Recognition of an archaeal lysine-tRNA ligase by a nanobody

A protein surface crowded with charges of both signs is a difficult one to recognize, because a partner must compensate for the water it strips from each polar group. The site studied here, on the lysine-tRNA ligase of a Candidatus Bathyarchaeota archaeon, posed this problem: its helices and loops mixed basic and acidic side chains with a few nonpolar ones.

Target sequence: MDRAEYYIENYAPENMKIKIVDKVPVEVISSISMSEREFLKTLAEKIEIRKPTPKEFEAEIVENARRMGIDIKRAFQILYKVILGRDSGPRLAPFILSLNEEFIVKRLKLLE

Starting nanobody sequence: EVQLVESGGGLVQAGGSLRLSCVASGISSLSDFMAWYRQPPGNERDWVATIIDGDTFYADSVKGRFTVSRDNAKNTLYLQMNSLEPEDTATYYCWDQFKQIWGQGTLVTVSS

Predicted starting complex, target first:
């Protein structure tokens, strides 16, 4: 079933322009703990080694956050913050996987 | 102002079942990314379950006993709680990840 047909009205795409921040904001970098940095690095490595499907990547976000003791709400917020500078946005897994791989891997590693 | 409203809490014997509901106030719709959290007396708010466009995820302590679901026609999020234990006693909150808002909570008390 095509997800876009059923639920887009209250999710980011309706009138929101998606803007990827040029660099991770300094305040975002300062707010991210060591365990949260490891979480982001783990996700980046998952993409590098074998590009997951959106469903696989969604599960990786949840499972790795749980494993590392990171609140699930916060895990998704961190991803939005480093990419969009916001607390929320489009459906994360398909969005991340639609981006240029070299770029998103560097961004999640907080290298750009 | 949009608010999430939980209902269905109450007193139940151990081994029993309850079904919690969460709706958005007014004309607003729940987003595709919803979660349930719970706050036991005197403790911090803990993650219980998440639903992202039909994909479900559960905390280890509730897996197999609780089921999160959504009725899009009624714009309602549910938490079916089976085989309740005294340790499930808490105020249960729904969370809308896109809107970044909490409900006011519904108290569940499980007596032995």
């Amino acid at each position: 079933m095509d997800r876009a047909e059923y639920y887009i009205e209250n999710y980011a795409p309706e009138n929101m322009k998606i803007k990827i921040v040029d660099k991770v904001p300094v305040e975002v970098i300062s707010s991210i703990s060591m365990s949260e940095r490891e979480f982001l690095k783990t996700l980046a490595e998952k993409i590098e080694i074998r590009k997951p499907t959106p469903k696989e990547f969604e599960a990786e976000i949840v499972e790795n956050a749980r494993r590392m003791g990171i609140d699930i709400k916060r895990a998704f917020q961190i991803l939005y913050k480093v990419i969009l500078g916001r607390d929320s946005g489009p459906r994360l897994a398909p969005f991340i996987l639609s981006l240029n791989e070299e770029f998103i891997v560097k961004r999640l590693k907080l290298l750009e | 102002e949009v608010q999430l409203v939980e209902s269905g809490g109450g007193l139940v014997q151990a081994g029993g079942s309850l079904r919690l509901s969460c709706v958005a106030s007014g004309i607003s719709s729940l987003s595709d990314f919803m979660a349930w959290y719970r706050q036991p007396p005197g403790n911090e708010r803990d993650w219980v379950a998440t639903i992202i466009d039909g994909d479900t995820f559960y905390a280890d302590s509730v897996k197999g006993r609780f089921t999160v679901s959504r009725d899009n026609a009624k714009n309602t999020l549910y938490l079916q709680m089976n085989s309740l234990e005294p340790e499930d006693t808490a105020t249960y909150y729904c969370w809308d990840q896109f809107k970044q808002i909490w409900g006011q909570g519904t108290l569940v008390t499980v007596s032995s």

Residues are numbered sequentially along each chain, without antibody conventions. The structures and binding effects described here, however plausible, were computed and not measured. Each candidate carried one substitution in the current lead, which was initially the starting nanobody.

Candidate 1. I52M, in CDR2, was predicted to impair binding severely. The isoleucine had rested against target residues E58, F76 and R91, whereas the methionine variant could not be placed reliably. A longer, more flexible chain may have fitted this spot poorly.

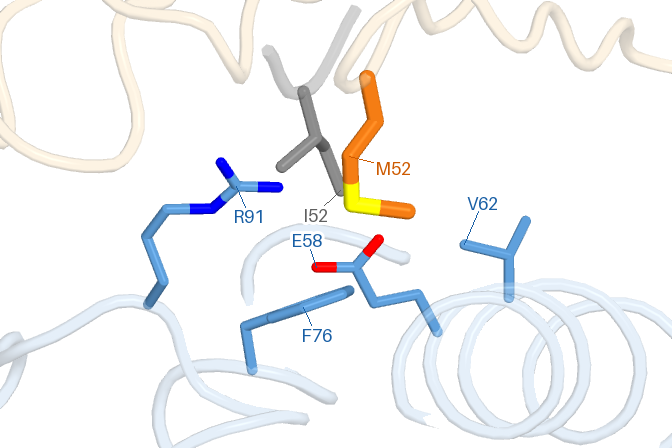
I52M with target residues E58, V62, F76 and R91, showing the old side chain in gray, the new one in orange and the target's residues in blue. Only one of the repeated predictions is pictured each time, with dashes for its possible hydrogen bonds; some don't hold up in repeat predictions, and the text doesn't count them.

Candidate 2. Q100Y, in CDR3, made the nanobody far less likely to bind, by the model. Glutamine had hydrogen-bonded to target Q77 and lain against both Q77 and D87. No dependable complex emerged with tyrosine, whose ring was perhaps too bulky.

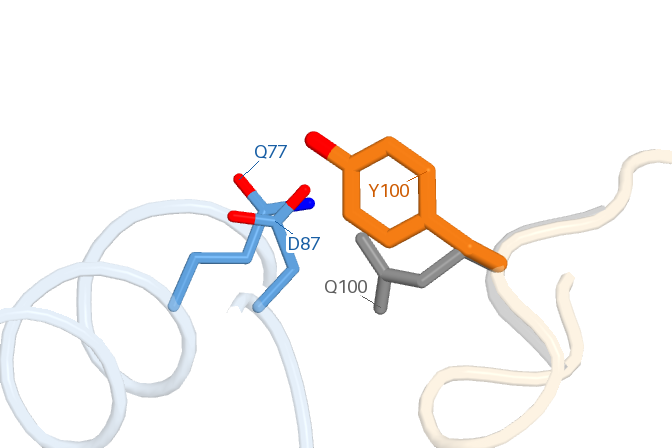
Q100Y laid onto the earlier design's pose, with target Q77 and D87.

Candidate 3. Q97N, in CDR3, was predicted to be tolerated, without a gain, and was not kept. The shorter amide lost the hydrogen bond to the backbone of target K73 and only grazed K73, Y80 and S88. Binder Q100 also stopped packing against target Q77. Neither lost contact appeared essential.

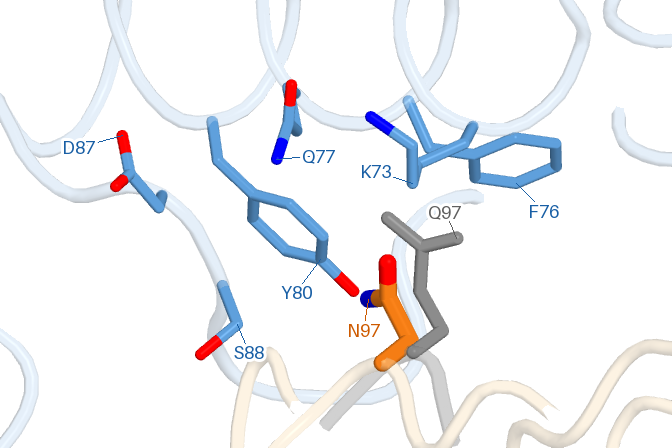
Q97N with target K73, Q77, Y80 and S88 among its neighbours.

Candidate 4. With Q100K, predicted affinity decreased sharply. The amide that had bonded to target Q77 gave way to a longer, charged chain, and no convincing binding mode remained. The nearby acid of target D87 was evidently not enough to make a cation suitable.

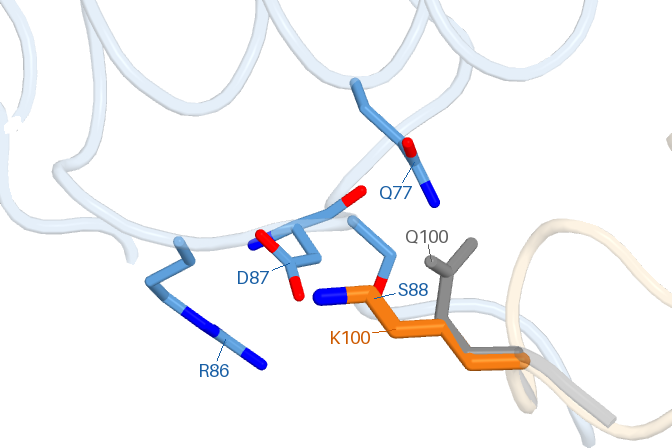
Q100K laid onto the earlier design's pose, with target Q77, R86, D87 and S88.

Candidate 5. D55N, in CDR2, left predicted affinity about the same and was not adopted. Aspartate had formed salt bridges with target K55 and R91 while lying close to the like charge of E58. Asparagine instead hydrogen-bonded to E58, and relief of that repulsion may have offset the lost bridges. Binder F57 also lost contact with target E58, as did binder F98 with target M16.

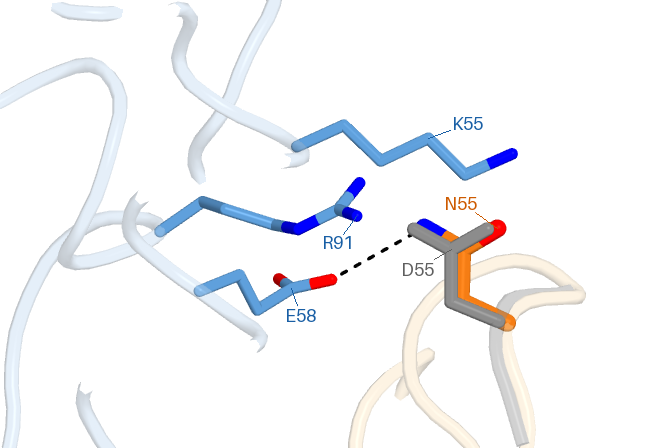
D55N with target K55, E58 and R91.

Candidate 6. D53S, in CDR2, was predicted to diminish binding greatly. Aspartate had both packed against target R91 and paired with its charge, and the serine variant had no reliable placement. This salt bridge seemed less dispensable than those at binder position 55.

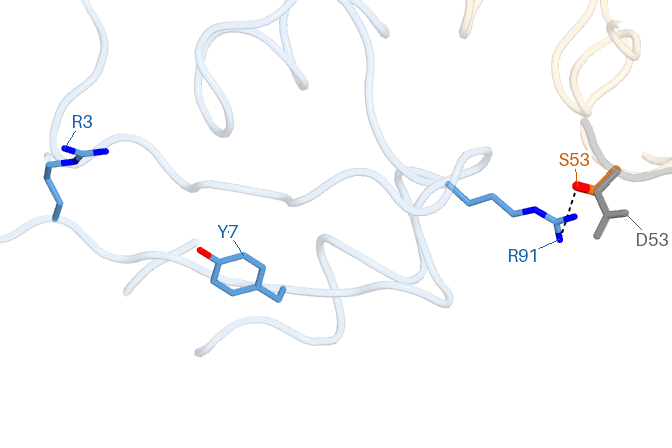
D53S with target R3, Y7 and R91.

Candidate 7. Q97E was predicted to be highly damaging, and no credible complex was found. Glutamate cannot donate the hydrogen bond that glutamine had made to the backbone of target K73. Since asparagine had lost that bond harmlessly, the likelier cause was the new negative charge, possibly repelled by target D87.

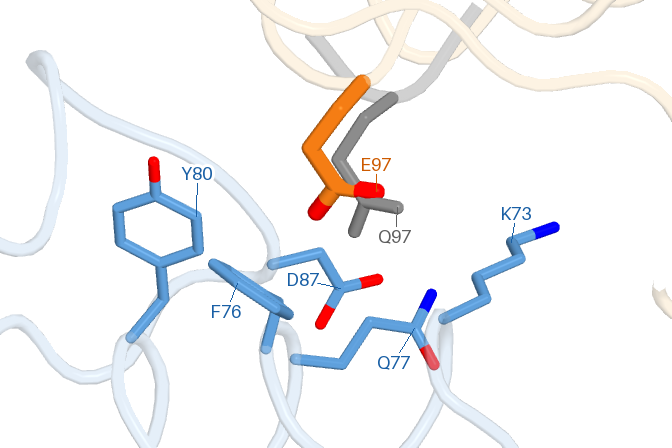
Q97E with target K73, F76, Q77, Y80 and D87.

Candidate 8. D55G lowered predicted affinity steeply, leaving the bound arrangement uncertain. Loss of the salt bridges to target K55 and R91 could hardly explain this alone, given the result with asparagine. Glycine offered no replacement polar contact and may also have loosened the loop.

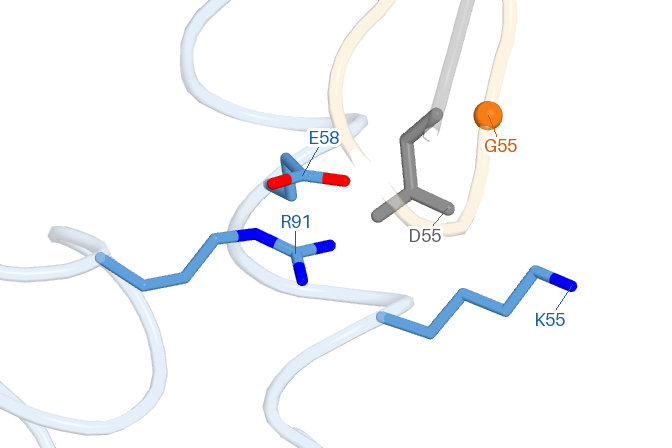
D55G with target K55, E58 and R91.

Candidate 9. F57Y, in CDR2, was predicted to boost binding strongly, and this candidate became the current lead. The ring still lay across target E58, A59 and V62, while the added hydroxyl hydrogen-bonded to E58. Binder framework residue Y37 also gained packing against target K73. The benefit plausibly came from adding a polar bond without sacrificing the aromatic fit.

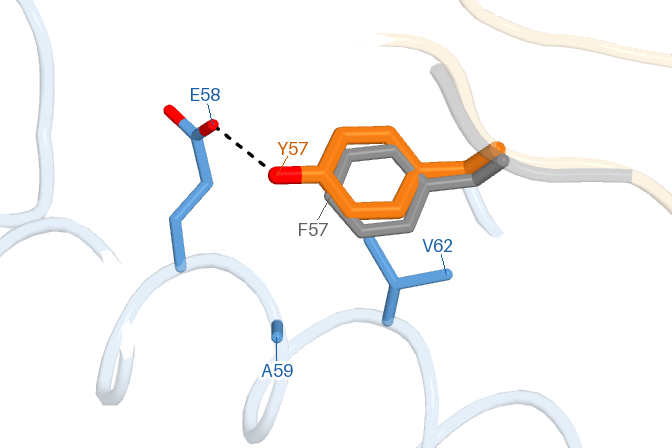
F57Y with target E58, A59 and V62.

Candidate 10. D55T, made in the lead carrying Y57, was predicted to be neutral and was not retained. A hydrogen bond to target K55 replaced the salt bridges, and binder W47 picked up contact with target R66. Once more, an uncharged polar residue seemed to serve as well as aspartate.

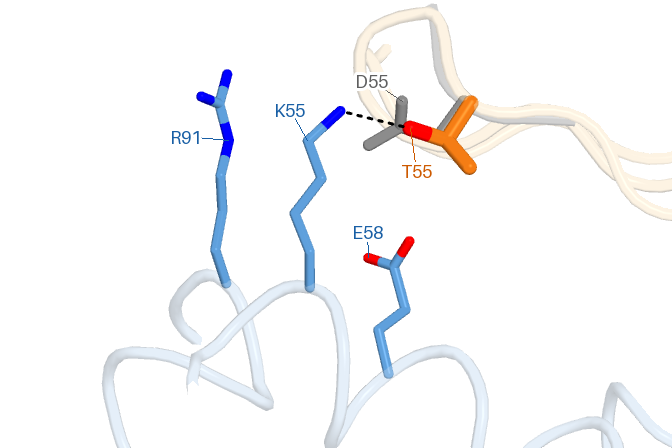
D55T with target K55, E58 and R91.

Candidate 11. F98T, in CDR3, was predicted to improve binding and joined Y57 in the current lead. In the starting nanobody, the phenyl ring had touched target N10, A12 and M16, but those contacts were already absent after F57Y. Only a hydrogen bond from the binder's backbone to target S88 remained, and threonine preserved it. The contacts therefore did not explain the gain.

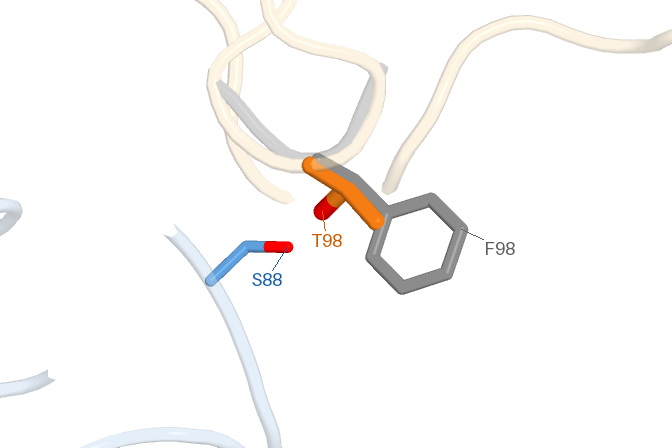
F98T with target S88.

Candidate 12. T98H made binding less likely, by the model, so threonine stayed. Histidine kept the backbone bond to target S88 and added a hydrogen bond to the backbone of target G89. The contacts gave no reason for the decline, although a larger ring might carry a steric or desolvation cost.

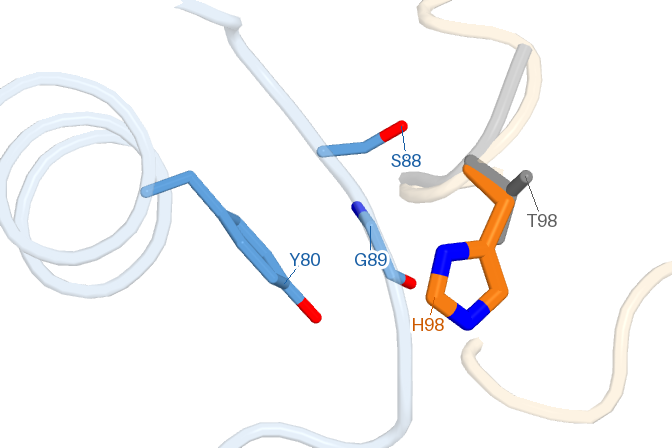
T98H with target Y80, S88 and G89.

Candidate 13. W95S, in CDR3, brought a large decrease in predicted affinity. The indole had lain against target K73, and without it the nanobody found no well-defined position. Serine presumably could not replace the broad surface that tryptophan offers to a lysine chain.

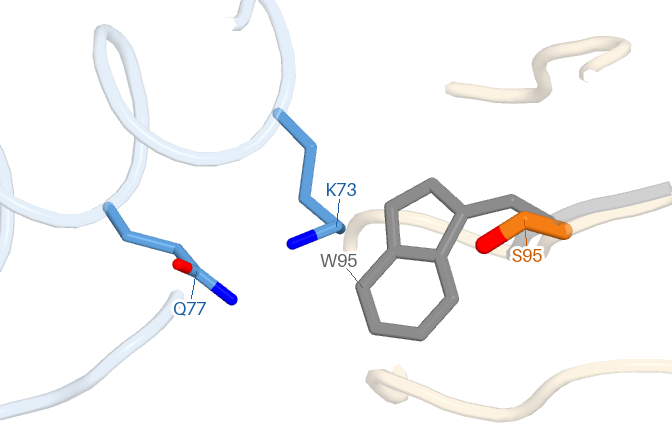
W95S laid onto the earlier design's pose, with target K73 and Q77.

Candidate 14. I52Q was predicted to be severely damaging. Isoleucine's packing against target E58, F76 and R91 gave way to an unresolved binding mode. Taken with the methionine result, this suggested a need for a compact, branched, nonpolar side chain.

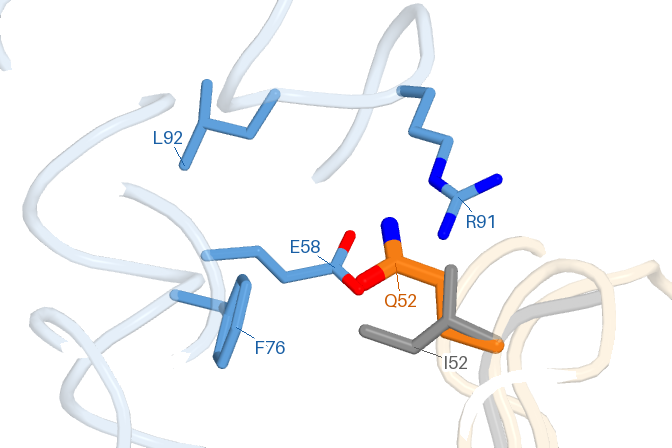
I52Q laid onto the earlier design's pose, with target E58, F76, R91 and L92.

Candidate 15. W95Y was predicted to impair binding greatly. Although it kept an aromatic ring at the position that had met target K73, it yielded no trustworthy complex. The size or shape of the indole appeared to matter beyond aromatic character alone.

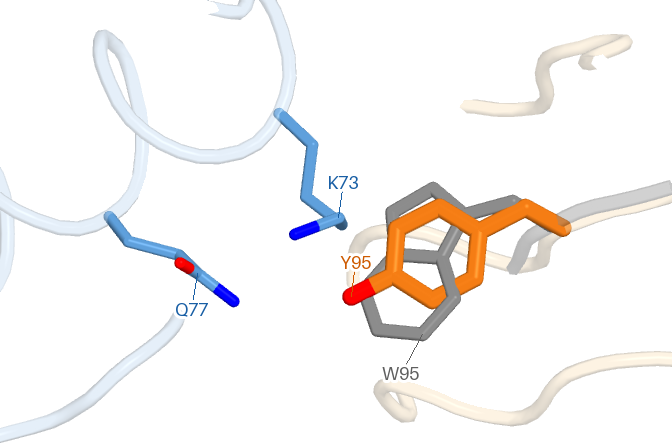
W95Y laid onto the earlier design's pose, with target K73 and Q77.

Candidate 16. Y57N left the nanobody much less likely to bind, by the model, and the lead was unchanged. Tyrosine had covered target E58, A59 and V62 while bonding to E58, whereas the asparagine variant could not be positioned with confidence. Hydrogen-bonding capacity without the ring was apparently insufficient.

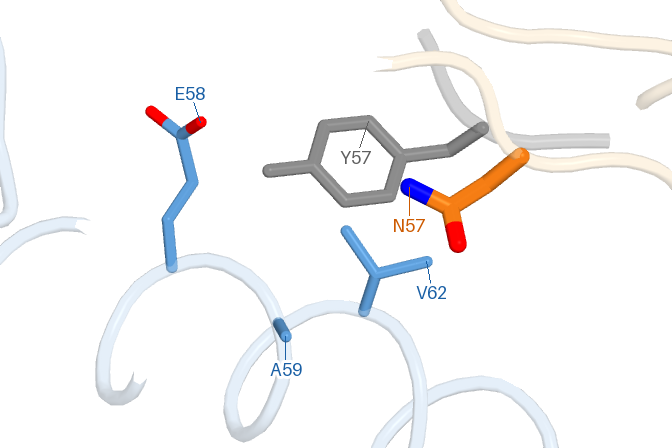
Y57N with target E58, A59 and V62.

The best design overall was candidate 11, which combined F57Y and F98T. Its interface was modelled with confidence, and its predicted binding was far better than that of the starting nanobody.

Final sequence: EVQLVESGGGLVQAGGSLRLSCVASGISSLSDFMAWYRQPPGNERDWVATIIDGDTYYADSVKGRFTVSRDNAKNTLYLQMNSLEPEDTATYYCWDQTKQIWGQGTLVTVSS

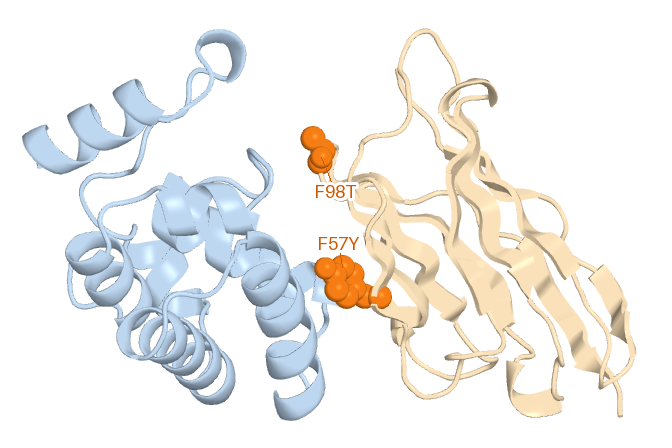
The final complex, with the target in pale blue, the binder in pale orange and the side chains from F57Y and F98T as orange spheres.

For this target, the predictions favored closely fitted nonpolar and aromatic side chains with polar partners alongside. In the binder's CDR2, this meant a branched I52 against target E58, F76 and R91, an acidic D53 paired with target R91, and Y57 supplying both a ring and a hydrogen bond to target E58. Position 55 accepted aspartate, asparagine or threonine. In CDR3, the preferred residues were W95 against target K73, a neutral amide at 97, threonine over the larger rings at 98, and Q100 bonded to target Q77. Binder F33, Y37, W47, D60 and W102 completed the modelled interface but were never varied.

The predictions argued against longer, flexible chains at binder position 52, serine in place of the acid at 53, glycine at 55, loss of the ring at 57, smaller residues at 95, a negative charge at 97, and a bulky or cationic residue at 100.